The starting design is a nanobody modelled against the bacterial protein Darcynin, where it lies across a helix, the loop that follows it and a neighbouring strand.

Darcynin sequence: MSEQQETFPLTVFMLVKTQPEWLGFDIDTRFRLLEEHVAPILRKHRDEVGLRFYDIEFYNARVTDIWQWQARSHHAYELVVEALRETPFWDRYFAIVEILPGVENAYASNYGRTPLAA

Starting nanobody sequence: EVKLVESGGGLVQPGGSLRLSCAASGGSFRVLSSGWYRQTPGKQRDLVADIMSNGEPEYGDSVKGRFTISRDNTKNTVYLQMNSLKPEDTAVYYCARLLFVPSGGSWEIWDYWGQGTQVTVSS

Structure prediction before any mutation:
Amino acid sequence: MSEQQETFPLTVFMLVKTQPEWLGFDIDTRFRLLEEHVAPILRKHRDEVGLRFYDIEFYNARVTDIWQWQARSHHAYELVVEALRETPFWDRYFAIVEILPGVENAYASNYGRTPLAA
Amino acid sequence: EVKLVESGGGLVQPGGSLRLSCAASGGSFRVLSSGWYRQTPGKQRDLVADIMSNGEPEYGDSVKGRFTISRDNTKNTVYLQMNSLKPEDTAVYYCARLLFVPSGGSWEIWDYWGQGTQVTVSS
Repeated sequence: MSEQQETFPLTVFMLVKTQPEWLGFDIDTRFRLLEEHVAPILRKHRDEVGLRFYDIEFYNARVTDIWQWQARSHHAYELVVEALRETPFWDRYFAIVEILPGVENAYASNYGRTPLAA
Repeated sequence: EVKLVESGGGLVQPGGSLRLSCAASGGSFRVLSSGWYRQTPGKQRDLVADIMSNGEPEYGDSVKGRFTISRDNTKNTVYLQMNSLKPEDTAVYYCARLLFVPSGGSWEIWDYWGQGTQVTVSS
């Protein structure tokens, strides 16, 4: 059984920008806040939603981070976002700049092909 | 690559005790929560116990007062002490951990599951 290899069909890129309050926290405080506010949400939606972080402040001034959500369904993603909006991570520590849903490799699958490999 | 290894299952008589262990190894990670779920054939996995990184435990109703979850952060191991075992506790017990893990030049928060360990309570 390799459940960590299962992929979720919905990918949502949430483009965000750090706010001054977040920038004032040290690294340990940032991890503690993530454990306090975000981890319980993901635990509640175990096996339905996962999250990957990308730091992009080196390449973009408008957006500093990408939160890549992977969800089993639109509904699972929506429930996580409802909970997230009750935390300081929504529009306080980070501004939510843009939300981009997508389907991984839909072009290949729509034509009955395997995705191109690197 | 993160791996979870469960141990401690087996056959025990009603009223007996078992202690399950789940060690996490491989790669770099932070543990956000650790827990135990159990499953009988044809049914969904049910929460048995979970402990957040801050040490706060949560228990399923049928095991409150009989089971205790604990952890040893130095060994990256979570334990389930099961006392006063009943036949209805018979199941495969799975370790589940919510981990903060590096992945492809980024970090992710993802659920990881062990292979499961059988607990059988019968006279």

Every structure and every effect on binding described here comes from computation, not experiment. Residues are numbered sequentially along each chain, without an antibody numbering scheme.

The binder's CDR1 and CDR2 loops face the helix, and its Ser33, Tyr37, Asp50, Glu58 and Asp111 gather around the target's Arg43 and Arg46. CDR3 runs beside the strand, forming backbone hydrogen bonds with the target's Leu51 and Phe53. Mutations are made on the working design, the best so far, which is initially this one.

## Design 1: I109Y

The binder's Ile109 rests against the target's Leu42, Leu51 and Phe53. What does I109Y do?

Prediction: It is a far poorer predicted binder. The variant cannot be placed reliably, so its contacts are unknown. Tyrosine may be too bulky, or its hydroxyl too polar, for this hydrophobic patch.

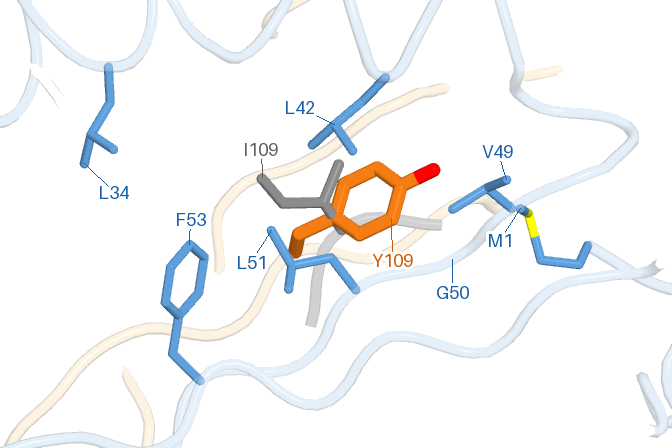
I109Y, with the old side chain in gray, the new one in orange, and target residues including Leu42, Leu51 and Phe53 in blue. The close-ups each come from a single predicted structure, whose polar contacts are dashed; only those that persist from model to model count as bonds in the text.

## Design 2: R30P/S53K

How does R30P/S53K, which alters both CDR1 and CDR2, fare?

Prediction: The pair is predicted to weaken binding. Arg30 touched the target's Phe31, and Ser53 hydrogen-bonded to its Glu35; the new arrangement is uncertain. Proline could distort CDR1 or lysine could fit poorly, but their effects cannot be separated.

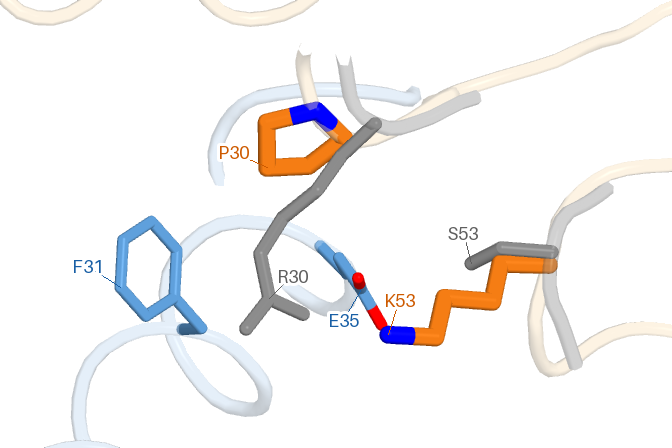
R30P/S53K laid onto the earlier pose, beside the target's Phe31 and Glu35.

## Design 3: W107A

What happens when W107A removes a large aromatic side chain from CDR3?

Prediction: The result is a large predicted gain, and this becomes the working design. Trp107 formed a backbone hydrogen bond with the target's Phe53. Ala107 keeps it and also nestles against that residue, although the binder's Ser103 loses its hydrogen bond to the target's Arg52. A small side chain probably lets CDR3 settle more closely along the strand.

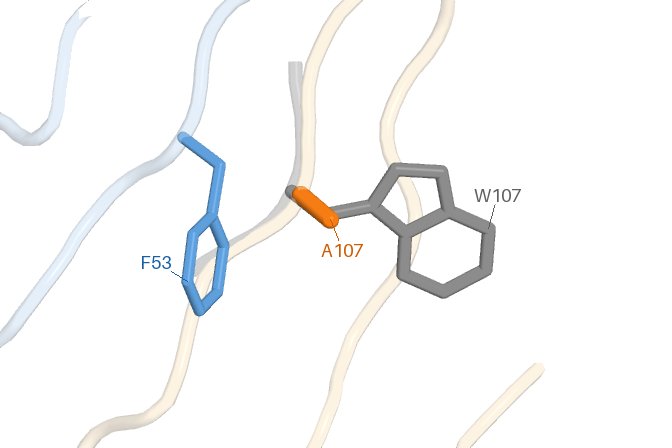
W107A beside the target's Phe53.

## Design 4: Y112N

The binder's Tyr112, late in CDR3, has no persistent contact with Darcynin. Does Y112N matter?

Prediction: It is expected to reduce affinity sharply. Asn112 has no lasting contact either, so the contacts do not explain the result. The aromatic ring may help support the loop's shape.

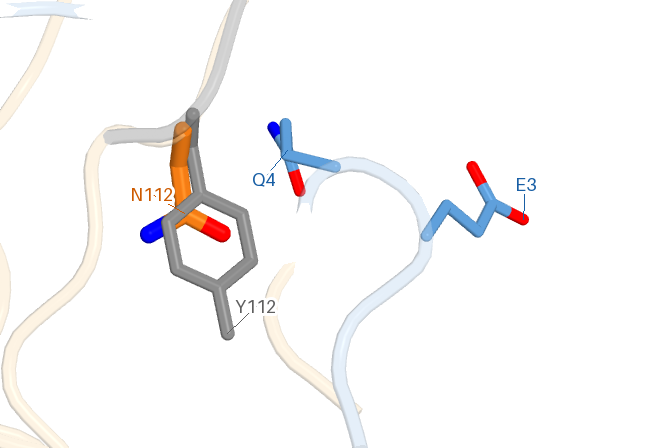
Y112N with the target's Glu3 and Gln4.

## Design 5: L98Q

What follows when L98Q puts a polar amide into CDR3?

Prediction: The mutation is predicted to destabilize the complex. Leu98 lay against the target's Ala39, Leu42 and Arg43. Gln98 gives up Leu42 and adds a hydrogen bond to the Ala39 backbone, while the binder's Ser53 gains one to the target's Glu35. These bonds apparently do not repay the lost hydrophobic contact.

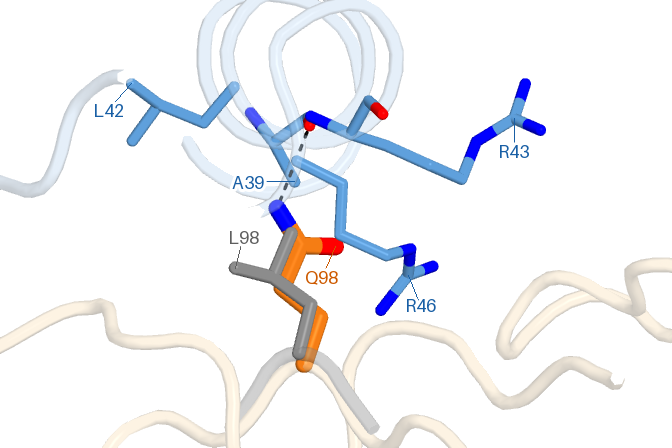
L98Q among the target's Ala39, Leu42, Arg43 and Arg46.

## Design 6: A107S

A107S adds a hydroxyl to the alanine now in CDR3. What is the effect?

Prediction: Predicted binding is essentially unchanged, and the working design keeps alanine. Ser107 retains both the backbone bond and the close contact with the target's Phe53. Small size seems to count for more here than polarity.

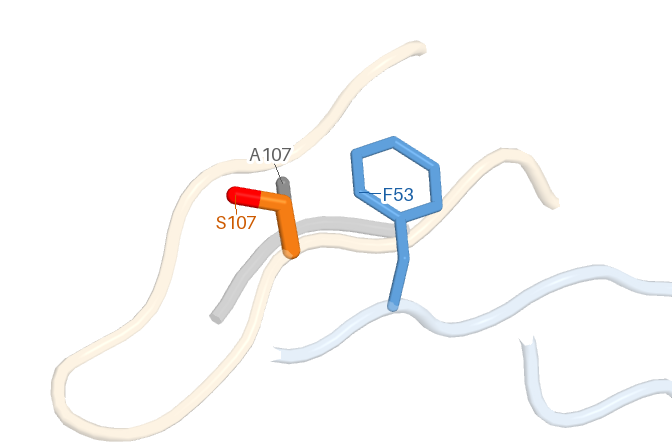
A107S next to the target's Phe53.

## Design 7: A96G

How does the complex respond when A96G removes a methyl group at the base of CDR3?

Prediction: There is a large predicted loss. Ala96 pressed against the target's Arg46, whereas Gly96 offers it a backbone hydrogen bond. The binder's Trp113 also loses a hydrogen bond to the target's Asp47. Glycine may leave a gap and loosen the loop.

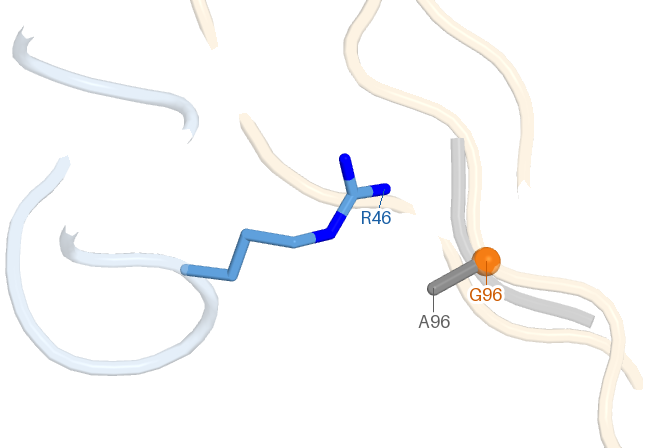
A96G beside the target's Arg46.

## Design 8: D50A

D50A takes a negative charge out of CDR2. How does the design compare?

Prediction: Binding is predicted to weaken greatly. Asp50 formed salt bridges with the target's Arg43 and Arg46, which alanine cannot do. No dependable model of the new complex emerges, but the missing charge pairing is a likely cause.

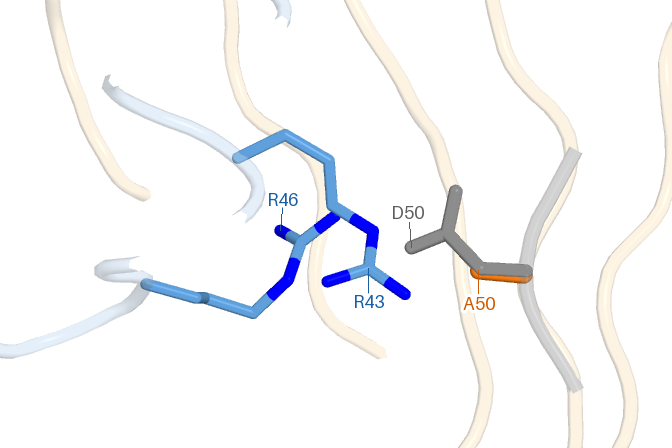
D50A laid onto the earlier pose, with the target's Arg43 and Arg46.

## Design 9: E108P

What does E108P do in the stretch of CDR3 that follows the target's strand?

Prediction: It is predicted to destabilize the complex severely. Glu108 made a salt bridge with the target's Arg52, while Pro108 has no stable partner. The binder shifts, gaining contacts along the helix, but its Ser33, Tyr37 and Asp50 lose their polar links to the target's Arg46. Proline's rigid backbone may spread the disturbance beyond the lost charge.

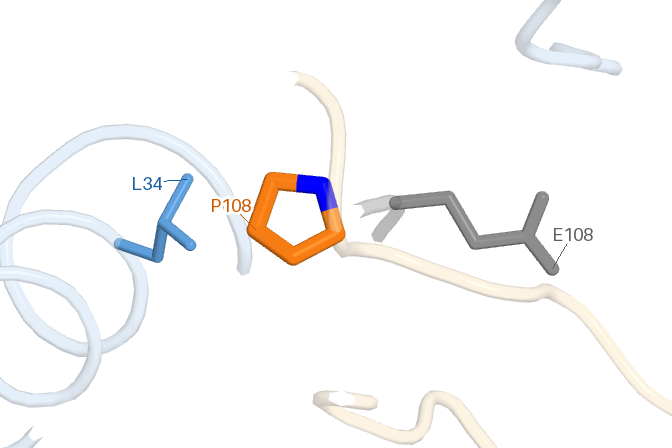
E108P, with the old binder laid onto the new pose and the target's Leu34 drawn.

## Design 10: S33W

S33W replaces a small polar residue in CDR1 with a bulky aromatic one. What results?

Prediction: This is a poorer predicted binder. Ser33 hydrogen-bonded to the target's Arg46; Trp33 instead leans on Arg43 and Arg46. The binder moves, and despite new contacts elsewhere, its Asp50 loses the salt bridge to Arg46. The ring probably crowds the arginines' existing partners.

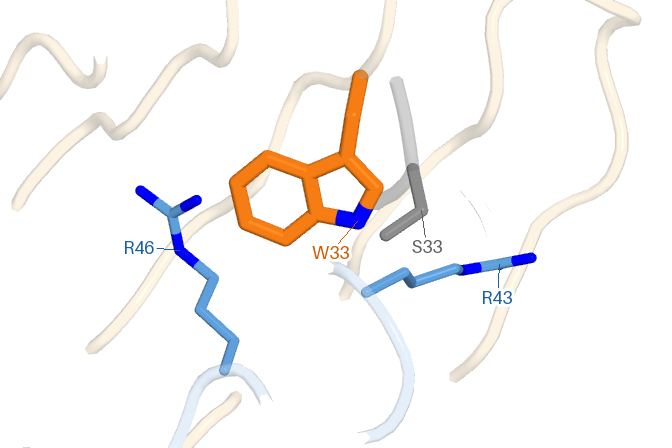
S33W with the target's Arg43 and Arg46.

## Design 11: A107V/D111E

How does A107V/D111E, which modestly enlarges two CDR3 side chains, perform?

Prediction: The pair is expected to reduce affinity greatly. Ala107 sat against the target's Phe53, and Asp111 engaged its Arg46 and the Asp47 backbone. The variant's placement is too uncertain to read. Either valine's branching or glutamate's extra length could spoil a close fit.

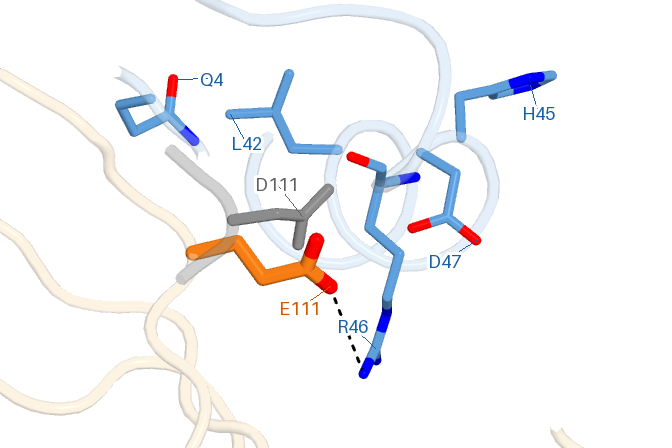
D111E with target residues including His45, Arg46 and Asp47.

## Design 12: Y112R

What if Y112R puts a long, positively charged side chain near the end of CDR3?

Prediction: A large predicted loss follows. Neither residue holds a steady contact with Darcynin, though the binder's Tyr37 loses its hydrogen bond to the target's Arg46. Together with Y112N, this suggests that tyrosine has a supporting role that direct contacts do not reveal.

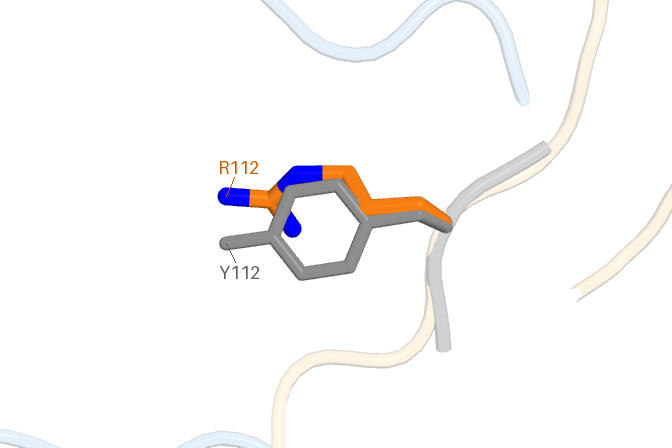
Y112R, with the old binder laid onto the new pose and no target residue near enough to draw.

## Design 13: E108L

E108L exchanges a CDR3 acid for a hydrophobic residue of similar size. What changes?

Prediction: The exchange is predicted to weaken binding. Leu108 still touches the target's Arg52 but cannot form the salt bridge, and the binder's Trp113 loses its hydrogen bond to the target's Asp47. The charge appears useful, while the retained contact may explain why leucine costs less than proline.

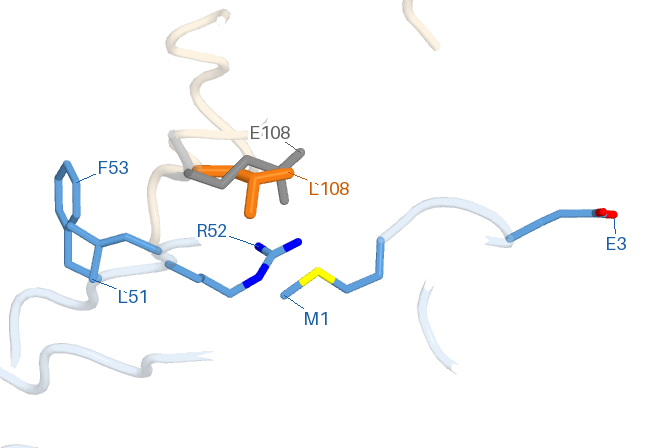
E108L with target residues including Leu51, Arg52 and Phe53.

## Design 14: E58Y/A107I

What is the combined effect of E58Y/A107I, in CDR2 and CDR3?

Prediction: The design is a much poorer predicted binder. Glu58 paired with the target's Arg43 in the starting design, and Ala107 lay against its Phe53; the new contacts cannot be assigned. Lost charge, added bulk beside the strand, or both could be responsible.

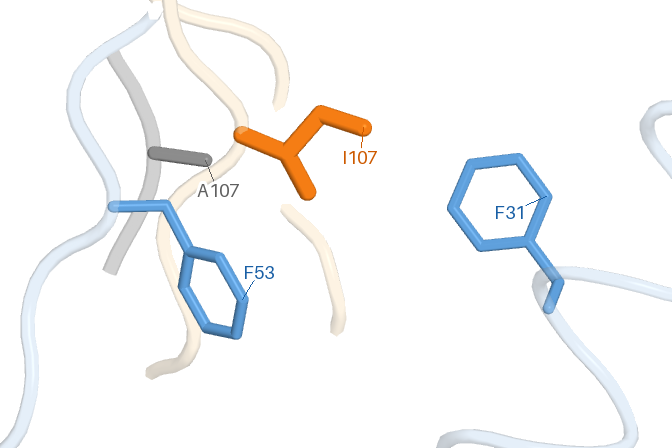
A107I with the target's Phe31 and Phe53.

## Design 15: I109V

I109V shortens a CDR3 side chain by one carbon. Does that register?

Prediction: It is predicted to destabilize the complex strongly. Val109 keeps the backbone bond to the target's Leu51 and still meets Leu42 and Phe53, but no longer reaches Leu34. Since tyrosine also fares badly, the patch seems closely matched to isoleucine's size and shape.

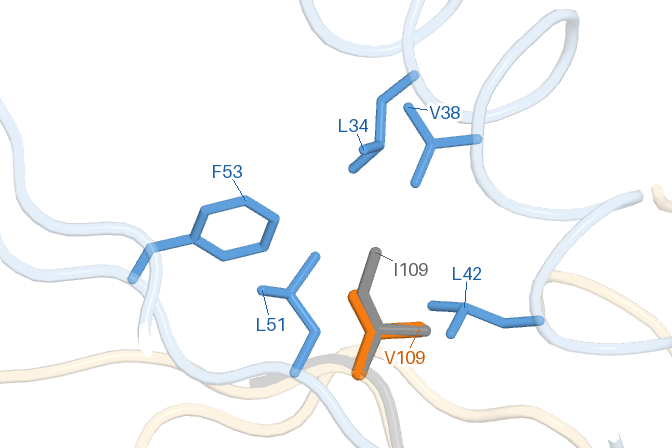
I109V among the target's Leu34, Val38, Leu42, Leu51 and Phe53.

## Design 16: S103R/D111S

S103R/D111S adds a positive charge to CDR3 and removes a negative one. How does it fare?

Prediction: The pair is predicted to strengthen binding, and both mutations join the working design. Ser111 stays against the target's Arg46, without aspartate's salt bridge or its bond to the Asp47 backbone. Ser103 had no regular partner, and Arg103 sits near the target's like-charged Arg52.

Neither local change explains the gain. It may arise at the target's N-terminal segment, where Gln4 now meets the binder's Leu4, and Gln5 meets the binder's Glu108 and Trp110. Neither mutation can be credited alone.

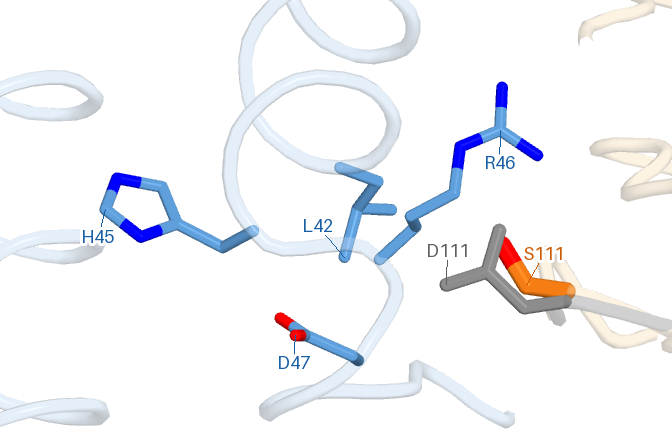
D111S with the target's Leu42, His45, Arg46 and Asp47.

## Design 17: S53N

What happens when S53N replaces a CDR2 hydroxyl with an amide?

Prediction: It is expected to enhance affinity and is carried into the working design. Ser53 by now only grazed the target's Glu35, whereas Asn53 hydrogen-bonds to it. The amide's longer reach plausibly accounts for the gain, even though the binder's Arg30 loses a salt bridge to the same glutamate.

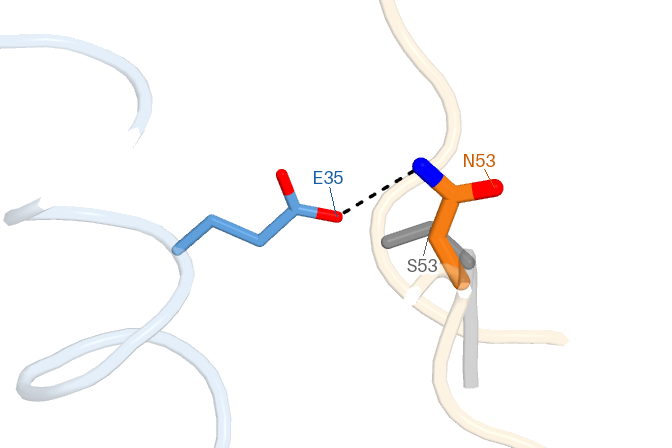
S53N beside the target's Glu35.

## Design 18: L98Y/W110F

L98Y/W110F enlarges one CDR3 side chain and shrinks another. What is the net result?

Prediction: The predicted loss is large. Leu98 fitted against the target's helix, while Trp110 covered a broad surface including its Gln5, Phe8, Gly50 and Gln70 and hydrogen-bonded to the Glu6 backbone. How the variant sits is unresolved. Tyrosine may crowd the helix, or phenylalanine, smaller and lacking the indole NH, may be an inadequate substitute.

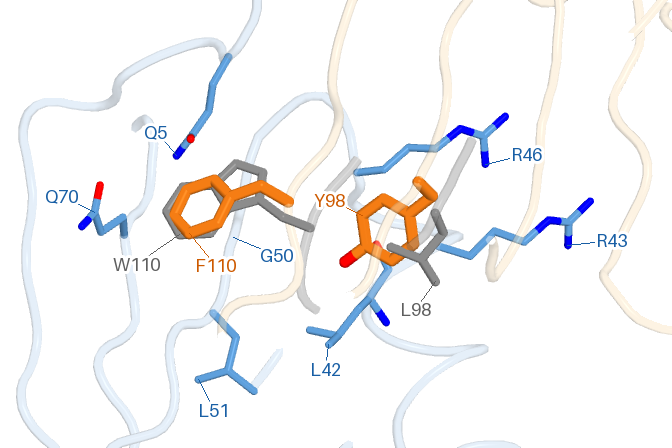
L98Y/W110F with target residues including Gln5, Leu42, Arg43 and Gln70.

## The final design

The best design overall is Design 17, which carries S53N/S103R/W107A/D111S and is a far better predicted binder than the start.

Final sequence: EVKLVESGGGLVQPGGSLRLSCAASGGSFRVLSSGWYRQTPGKQRDLVADIMNNGEPEYGDSVKGRFTISRDNTKNTVYLQMNSLKPEDTAVYYCARLLFVPRGGSAEIWSYWGQGTQVTVSS

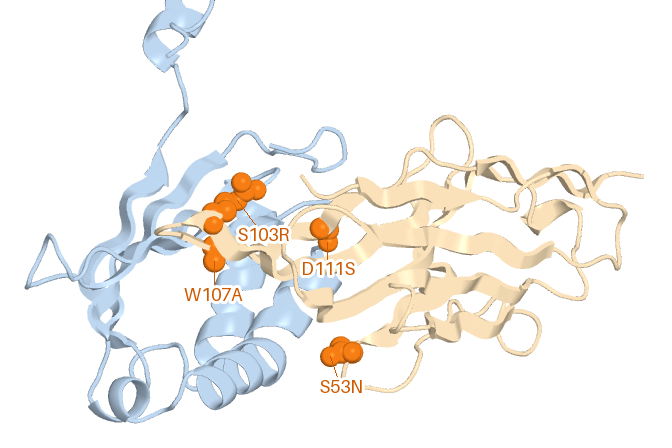
The final complex, with Darcynin in pale blue, the nanobody in pale orange and the side chains that differ from the start as orange spheres.

## What Darcynin wants from a binder

Along the target's strand, the predictions favor backbone pairing with CDR3, using a small residue at binder position 107, glutamate at 108 facing the target's Arg52, and isoleucine at 109 filling the hydrophobic patch. The best design also keeps Trp110 and Tyr112, both of which touch the target's N-terminal segment in the final model.

Around the target's Arg43 and Arg46, they favor the binder's Asp50, with compact Ser33 and Ala96 alongside. An acid at 111 is dispensable, at least when serine there is accompanied by Arg103. Against the helix, they favor hydrophobic Leu98 and an asparagine at 53 that reaches the target's Glu35.

The predictions argue against tryptophan at binder positions 33 or 107, glycine at 96, glutamine at 98, removing the acid at 50 or 108, resizing Ile109, and trading Tyr112 for a nonaromatic polar residue.